# Side-chain changes in a minibinder for a Micrococcales NTP pyrophosphatase

A helical surface that mixes nonpolar and charged residues poses a chemical problem: a binder must cover the nonpolar parts without stranding charges away from water. That was the problem at this site on a non-canonical NTP pyrophosphatase from Micrococcales, where a helix runs between two polar loops.

Target sequence: MVESRRNSIAVGARGYGARVELSEYADRIDHISAGYSRAYDVDRTPEWVLLKLTEEVGELAQAWLTASGQGRDRGLDDQQKEQALAAEWADAIGMLLVFARRTGIDVDRAIADKWLHWESVHGAAGQAR

The starting binder, 80 residues long: SEAEKKRNKKLMKQAKKNLKNAYDILDDILDPKKKKKMKKVRKRIDKLQKAIDKSDGSNILKLIRANFSIFRSVLIVAFQ

The predicted pose of the binder on its target:
């Protein structure tokens, strides 16, 4: 029996495609990062991962300077600018997820505790109007 | 230890790469009203670059902290 097939019923109610939990992305990206660690002989200490995240945030900022017209012209069309921005965003998220796995953060619980409890405050207020 | 020294060397290499990225971001900023702030941030990057070049790894936490502080300043200049 395919465990994820029970979620096909929920997918049918919410649109197309399977849902992937953030913790699953964290596991898969950390596994890929472990491969990079072996290839480049890098110890993925939390400090190293934070420095990599800093690099990716800088590249994201640079991609935004280009996409928003605030930076120098790099010869990219609009689609290329969008693709570069999305790629740097994905790298930044990837490093945050690697950090969570290296330090033992439960990403689903952390987001639920910090952000999602506000849904009842802001979502309910909007609906009440 | 030998493992700690190797780890610190790789952290320092990444920290230096981050400083090159910080210079590149500053070089991309076109707004002439930001020249004074950019000059101040460039001086801080220069100082940290020299500190990294001279470091034997014993002050690695301070260098990492300074790296984050520089990026905070670069982003402020870029977007505020």
């Amino acid at each position: 029996m395919v465990e994820s097939r029970r979620n096909s019923i929920a997918v049918g109610a919410r649109g197309y495609g399977a849902r992937v939990e953030l913790s699953e992305y964290a596991d898969r990206i950390d596994h890929i990062s472990a491969g990079y660690s072996r290839a480049y002989d890098v110890d993925r200490t939390p400090e190293w991962v934070l420095l990599k995240l800093t690099e990716e945030v800088g590249e994201l900022a640079q991609a935004w300077l280009t996409a928003s017209g605030q930076g120098r012209d790099r010869g990219l069309d609009d689609q290329q600018k969008e693709q570069a921005l999305a790629a740097e965003w994905a790298d930044a998220i990837g490093m945050l997820l690697v950090f969570a796995r290296r330090t033992g953060i439960d990403v689903d619980r952390a987001i639920a505790d910090k952000w999602l409890h506000w849904e009842s405050v802001h979502g309910a207020a909007g609906q009440a109007r | 230890s030998e493992a700690e020294k190797k780890r610190n060397k790789k952290l320092m290499k990444q920290a230096k790469k981050n400083l090159k990225n910080a210079y590149d971001i500053l070089d991309d900023i076109l707004d002439p009203k930001k020249k004074k702030k950019m000059k101040k941030v460039r001086k801080r990057i220069d100082k940290l670059q020299k500190a990294i070049d001279k470091s034997d790894g014993s002050n690695i936490l301070k260098l990492i902290r300074a790296n984050f502080s520089i990026f905070r300043s670069v982003l402020i200049v870029a977007f505020q």

All structures and all shifts in binding were computed, and none was checked by experiment. A script chose the changes, and each mutant was compared with the working design, the best one up to that point. Every change was made in the binder, and the starting design had no reliable placement on the target.

## Mutant 1: p.Leu11Lys and p.Ala78Met

Predicted affinity fell. The changes put a charge in place of a nonpolar side chain in the binder's first helix and enlarged a small residue in its third. Neither design settled into a dependable pose, so contacts could not explain the decline. The starting sequence remained the working design.

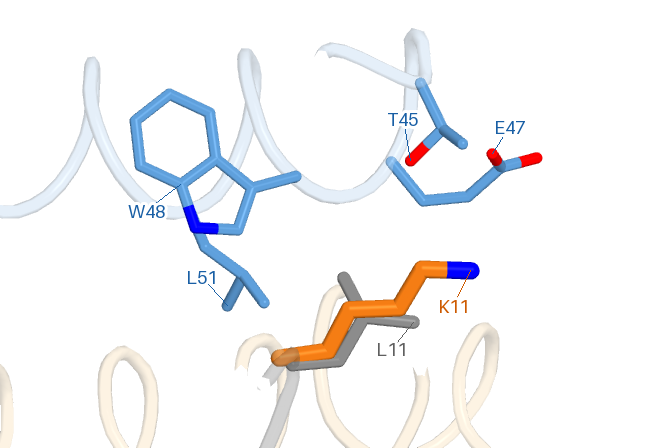
Binder p.Leu11Lys near target Thr45, Glu47, Trp48 and Leu51, with the old side chain gray, the new one orange and target residues blue. The close-ups each come from a single predicted structure, whose polar contacts are dashed; the text follows the consensus of the predictions, so the two can differ.

## Mutant 2: p.Lys17Pro and p.Phe79Met

This pair was expected to reduce affinity and was dropped. Proline lacks a backbone NH and may have disturbed the first helix, while methionine removed an aromatic ring from the third. With both poses uncertain, the cause stayed unresolved.

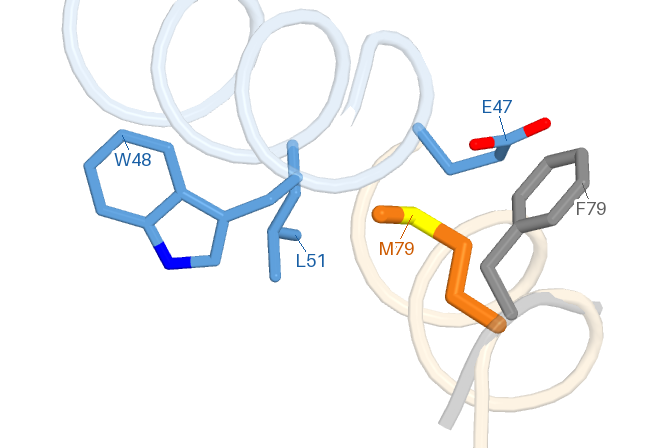
Binder p.Phe79Met near target Glu47, Trp48 and Leu51, with the old binder superposed on the new pose.

## Mutant 3: p.Ala15Ile and p.Leu30Pro

The mutant came out ahead in the prediction and became the working design. A credible pose now appeared. Binder Ile15, in the first helix, lay against target Leu51, and Pro30, in the loop after that helix, met target Gln70. The larger nonpolar side chain may have covered Leu51 better, and proline may have stiffened the loop, but their contributions were not separated.

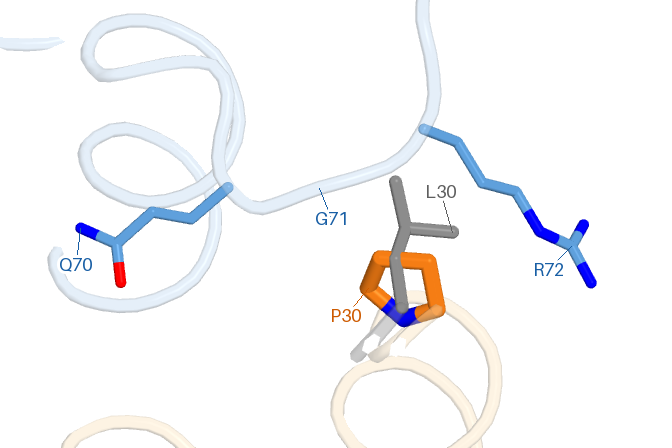
Binder p.Leu30Pro beside target Gln70, Gly71 and Arg72.

## Mutant 4: p.Gln14His, p.Asp28Tyr and p.Phe79Tyr

Predicted affinity was far lower, and the mutant was discarded. In the binder's first helix, Gln14 had contacted target Leu51 and Lys52 and hydrogen-bonded to Glu55, while Asp28 had formed a hydrogen bond to target Gln62 and salt bridges with Arg72 and Arg74. Binder Phe79 had rested on target Ala61, Trp64 and Leu65. With all three altered, no reliable pose remained, and no single change could be blamed.

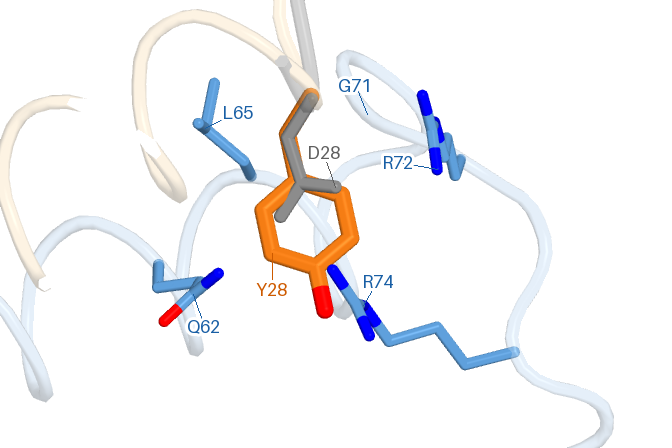
Binder p.Asp28Tyr near target Gln62, Leu65, Gly71, Arg72 and Arg74, with the mutant superposed on the earlier pose.

## Mutant 5: p.Asn21Ala, p.Asp28Gln and p.Asn67Leu

The mutant was predicted to bind much more weakly and was not kept. Binder Asn21, in the first helix, had covered target Gly58, and Asn67, in the third, had touched target Leu51. The pose became uncertain, possibly because alanine offered less surface and neutral glutamine could not replace Asp28's salt bridges.

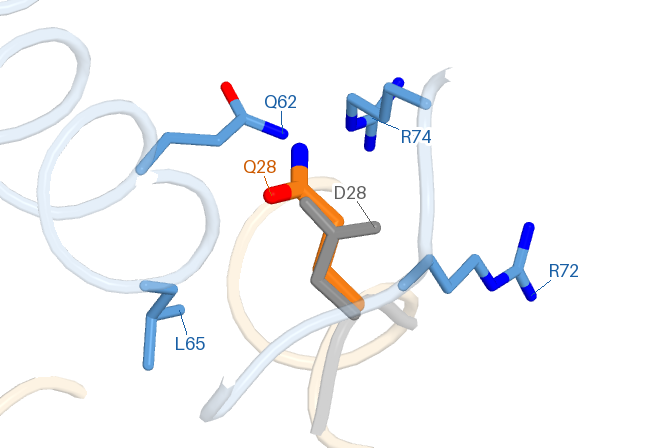
Binder p.Asp28Gln near target Gln62, Leu65, Arg72 and Arg74, with the mutant overlaid on the earlier pose.

## Mutant 6: p.Asp28Ile and p.Phe71Asp

Predicted affinity fell, so the working design stood. Isoleucine removed the carboxylate facing the target's arginines, and aspartate put a charge where the third helix's Phe71 had pressed against target Thr54. Either mismatch could have accounted for the loss of a well-defined pose.

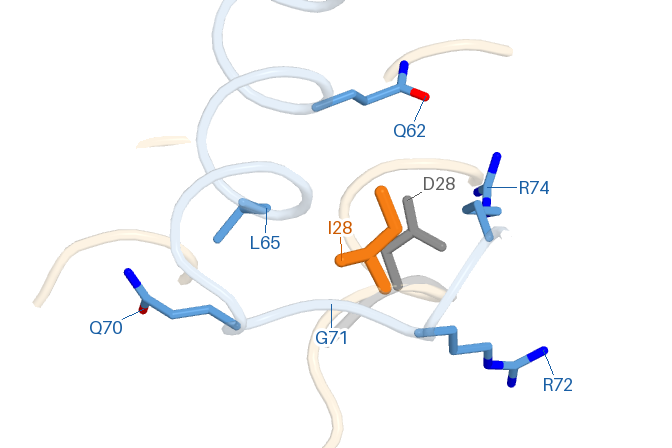
Binder p.Asp28Ile near target Gln62, Leu65, Gln70, Gly71, Arg72 and Arg74.

## Mutant 7: p.Lys10Asn, p.Asn21Leu and p.Ile64Met

These changes were expected to enhance affinity, and all were carried forward. Binder Leu21 spanned target Glu55, Gly58 and Glu59, where asparagine had reached only Gly58. Glycine leaves a hollow on a helix surface, which leucine plausibly filled while touching the glutamates' methylene groups.

Binder Asn10 gave up lysine's hydrogen bond to the target Tyr40 backbone and only grazed Asp41, Val42, Asp43 and Trp48. In the third helix, Met64 kept isoleucine's contacts with target Glu47 and Leu51. Binder Asp24 also gained a hydrogen bond to target Gln62, so the benefit could have had several sources.

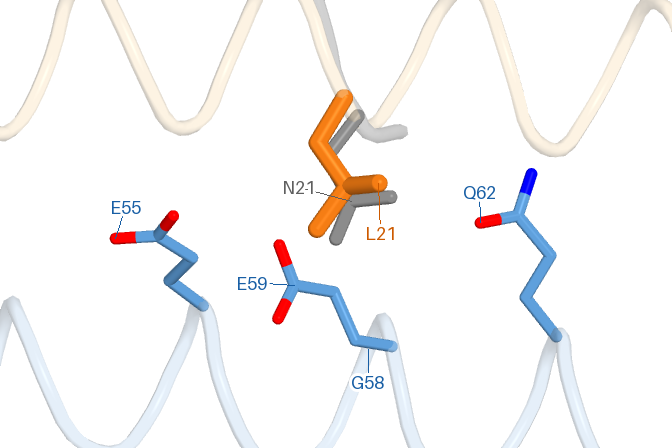
Binder p.Asn21Leu beside target Glu55, Gly58, Glu59 and Gln62.

## Mutant 8: p.Ala66Glu and p.Asn67His

Predicted affinity rose, making this the working design. Binder His67 reached target Thr54 as well as Leu51, and binder Asn18 shifted its packing from Thr54 to Glu55. Position 66, also in the third helix, had no lasting target contact as either residue. The broader histidine ring was the more direct explanation, although it was not tested alone.

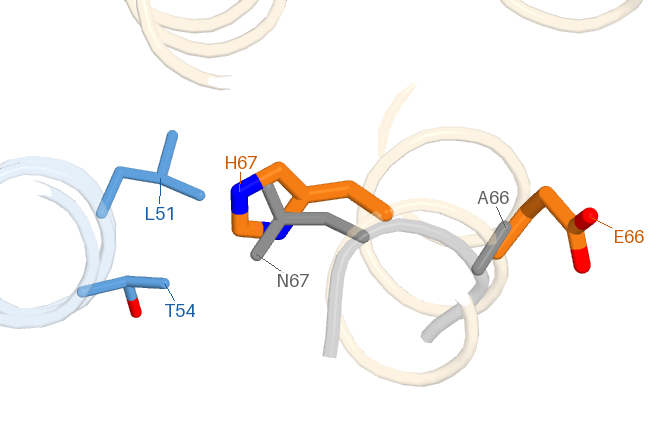
Binder p.Asn67His and p.Ala66Glu, shown with target Leu51 and Thr54.

## Mutant 9: p.Asp27Glu and p.Asp28Gln

The mutant came out behind in the prediction and was set aside. Binder Glu27 made a backbone hydrogen bond with target Arg72, which Asp27 had only brushed. Gln28 kept the backbone-to-backbone bond with Arg72, but lost both salt bridges and merely leaned on target Gln62 instead of hydrogen-bonding to it. Because the pose survived, this gave the clearest suggestion that the charge at position 28 mattered.

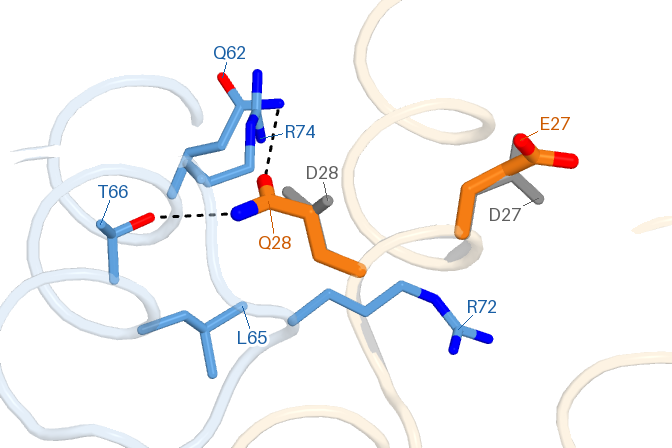
Binder p.Asp28Gln and p.Asp27Glu near target Gln62, Leu65, Thr66, Arg72 and Arg74.

## Mutant 10: p.Lys17Trp and p.Leu61Pro

Predicted affinity was essentially unchanged, and the pair was not adopted. Binder Lys17 had formed a salt bridge with target Glu55 but sat near the like charge of target Lys52. Tryptophan lay against Glu55 and hydrogen-bonded to it, so the lost attraction and the relieved repulsion may have cancelled. Position 61, in the third helix, made no persistent target contact before or after.

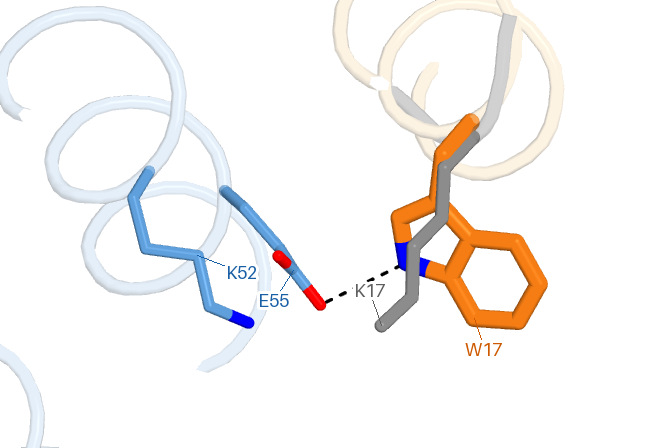
Binder p.Lys17Trp beside target Lys52 and Glu55.

## Mutant 11: p.Leu75Lys and p.Phe79Leu

Predicted affinity dropped sharply, and neither change was retained. In the binder's third helix, Leu75 had skimmed target Val57 and Ala61, while Phe79 had covered Ala61, Trp64 and Leu65. The mutant had no dependable pose. A new charge and a smaller side chain probably suited this nonpolar patch poorly.

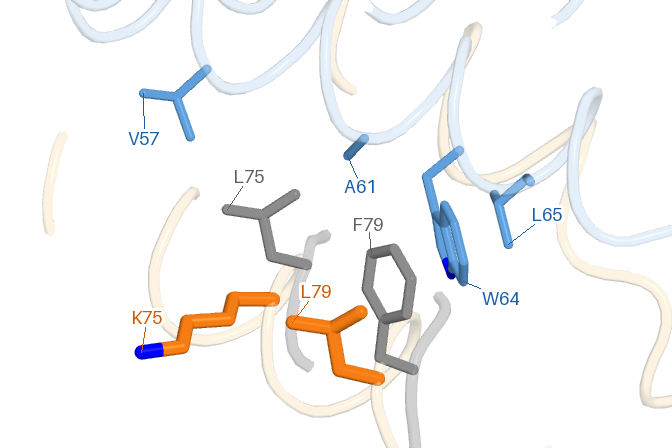
Binder p.Phe79Leu and p.Leu75Lys near target Val57, Ala61, Trp64 and Leu65.

## Mutant 12: p.Asn18Lys and p.Asp28Trp

This mutant fell far behind in the prediction and was rejected. Binder Asn18 had hydrogen-bonded to the backbone of target Leu51 and touched Glu55, a close fit that a long lysine might not reproduce. Tryptophan replaced Asp28's charge with a bulky ring, and the binder could no longer be placed reliably.

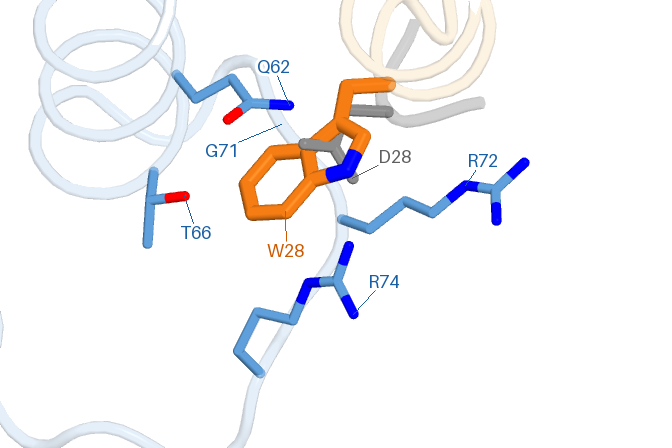
Binder p.Asp28Trp near target Gln62, Thr66, Gly71, Arg72 and Arg74.

## Mutant 13: p.Leu21Val, p.Leu75Ile and p.Ala78Ser

Predicted affinity was lower, leaving the working design in place. Binder Val21 touched only target Gly58, losing Glu55 and Glu59. Ile75 kept a faint contact with target Ala61 but not Val57, and Ser78 grazed target Leu65 as alanine had. Binder Asp24 gained a backbone hydrogen bond with target Gln62, yet valine's shorter reach may have outweighed it.

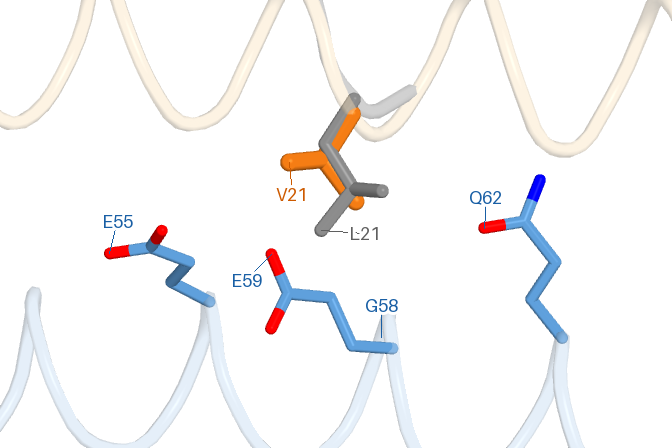
Binder p.Leu21Val beside target Glu55, Gly58, Glu59 and Gln62.

## Mutant 14: p.Asn10Met, p.Leu11Arg and p.Leu21His

The trio was expected to reduce affinity greatly and was abandoned. Binder Asn10 had by now formed a hydrogen bond to the target Asp41 backbone, whereas Met10 only skimmed Val42 and Trp48. Leu11 had nestled among target Glu47, Trp48 and Leu51; arginine kept Leu51 and added a salt bridge with Glu47 and a hydrogen bond to Thr45, but left Trp48. His21 reached only target Glu59.

Elsewhere, binder Arg7 moved from target Thr45 to Asp43, and Asp28 lost its backbone bond with Arg72. The new polar contacts apparently could not repay these losses.

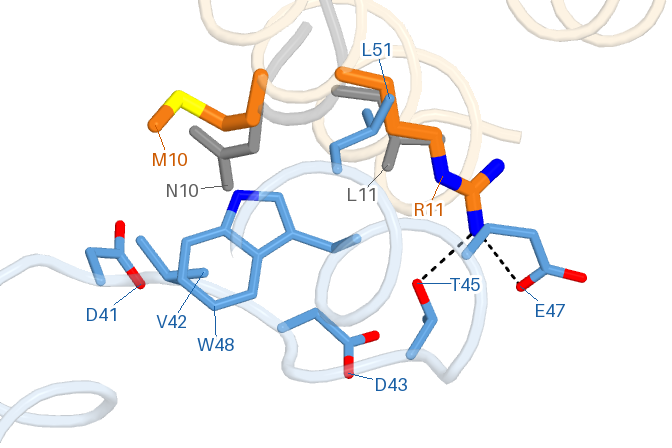
Binder p.Leu11Arg and p.Asn10Met near target Asp41, Val42, Asp43, Thr45, Glu47, Trp48 and Leu51.

## Mutant 15: p.Asn10Lys, p.Leu21Gln and p.Met64Ile

Much weaker binding was predicted, so the mutant went no further. Binder Lys10 bonded to the backbone of target Tyr40 instead of Asp41, Ile64 touched Glu47 but not Leu51, and Asp28 lost its backbone bond with Arg72. Gln21 still covered target Gly58 and Glu59 and hydrogen-bonded to the Glu55 backbone. Reach alone seemed insufficient there, perhaps because an amide is costly to bury, although the two reversions could also have contributed.

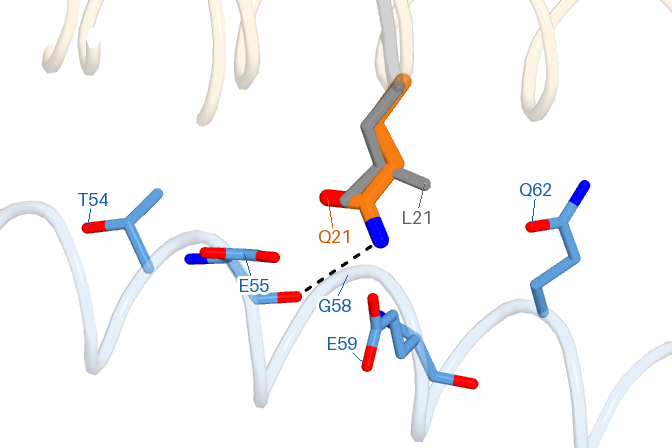
Binder p.Leu21Gln beside target Thr54, Glu55, Gly58, Glu59 and Gln62.

## Mutant 16: p.Arg7Tyr, p.Leu21Ala and p.Asp24Glu

Predicted affinity fell steeply, and the working design was unchanged. Binder Tyr7 kept arginine's contact with target Thr45 and added packing and a hydrogen bond with Glu47. Position 24 touched target Gln62 only lightly as either acid, and Asp28 gained packing there. However, Ala21 held no stable contact and Asn10 lost its bond to target Asp41. Uncovering Gly58 was a likely cost.

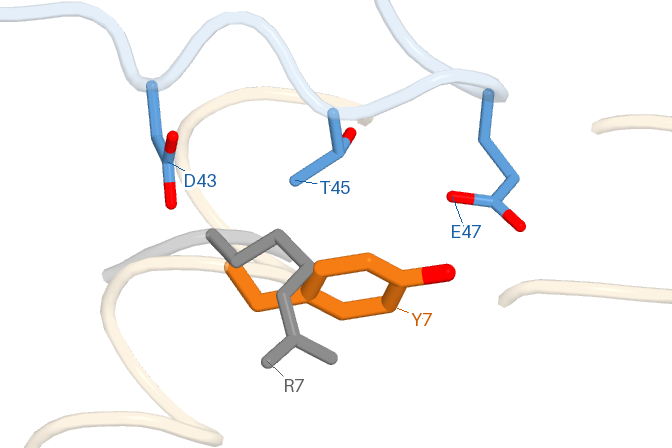
Binder p.Arg7Tyr near target Asp43, Thr45 and Glu47.

## Mutant 17: p.Lys6Leu, p.Lys17Trp and p.Leu61Pro

The mutant was predicted to bind more tightly, and all three changes were kept. Trp17 and Pro61 behaved as in mutant 10, where together they had been neutral, so the gain in this background pointed to Leu6. This first-helix residue exchanged lysine's salt bridge with target Asp41 for packing against it, and binder Asn10 gained a hydrogen bond to the Asp43 backbone. An exposed salt bridge may have been worth less than a closer fit to this loop.

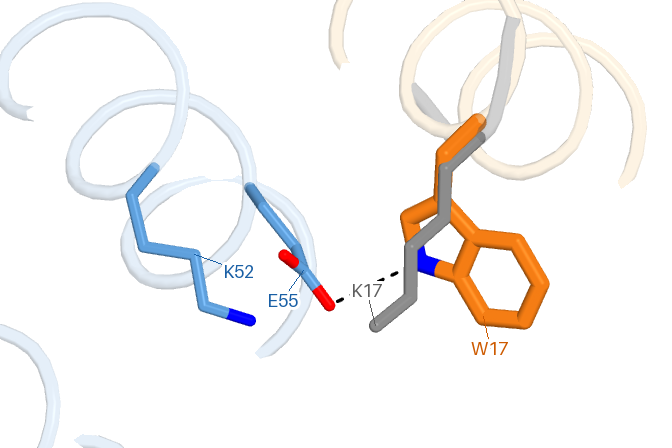
Binder p.Lys17Trp shown with target Lys52 and Glu55.

## What the target asked of a binder

Mutant 17 was the best design overall, with a confidently modelled interface and predicted affinity far above that of the start.

Final sequence: SEAEKLRNKNLMKQIKWNLKLAYDILDDIPDPKKKKKMKKVRKRIDKLQKAIDKSDGSNIPKLMREHFSIFRSVLIVAFQ

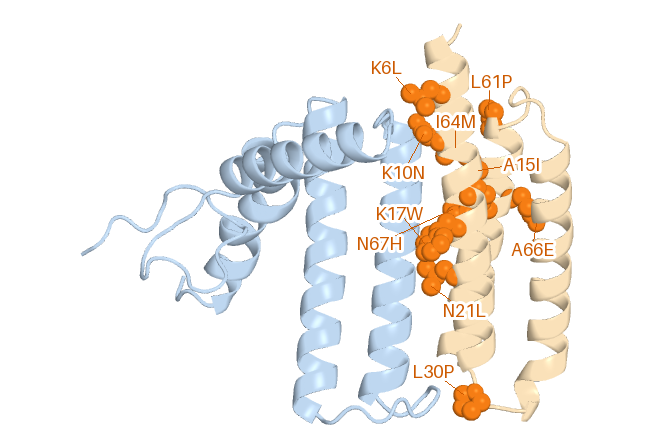
The final complex, with the target pale blue, the binder pale orange and side chains that differ from the start as orange spheres.

The predictions favored nonpolar cover along the target helix, although most changes were tested only in combination. Binder Leu11, Ile15, Met64, His67 and Phe68 gathered around target Leu51, Phe71 covered Thr54, and Phe79 met Ala61, Trp64 and Leu65. Over target Gly58, position 21 fared best with leucine, which combined reach with a nonpolar surface.

They also favored well-placed polar groups: binder Gln14 bonding to target Glu55, Asn18 to the Leu51 backbone, and Asn10 to the Asp41 and Asp43 backbone, with Leu6 packed alongside. At the other end of the site they favored an acid at position 28, facing target Gln62, Arg72 and Arg74; every mutant that removed Asp28 came out behind.

The changes to avoid, by these predictions, were neutralizing position 28, making position 21 smaller or more polar, replacing Phe79, and putting charges at binder positions 11, 71 or 75, even where a new salt bridge could form.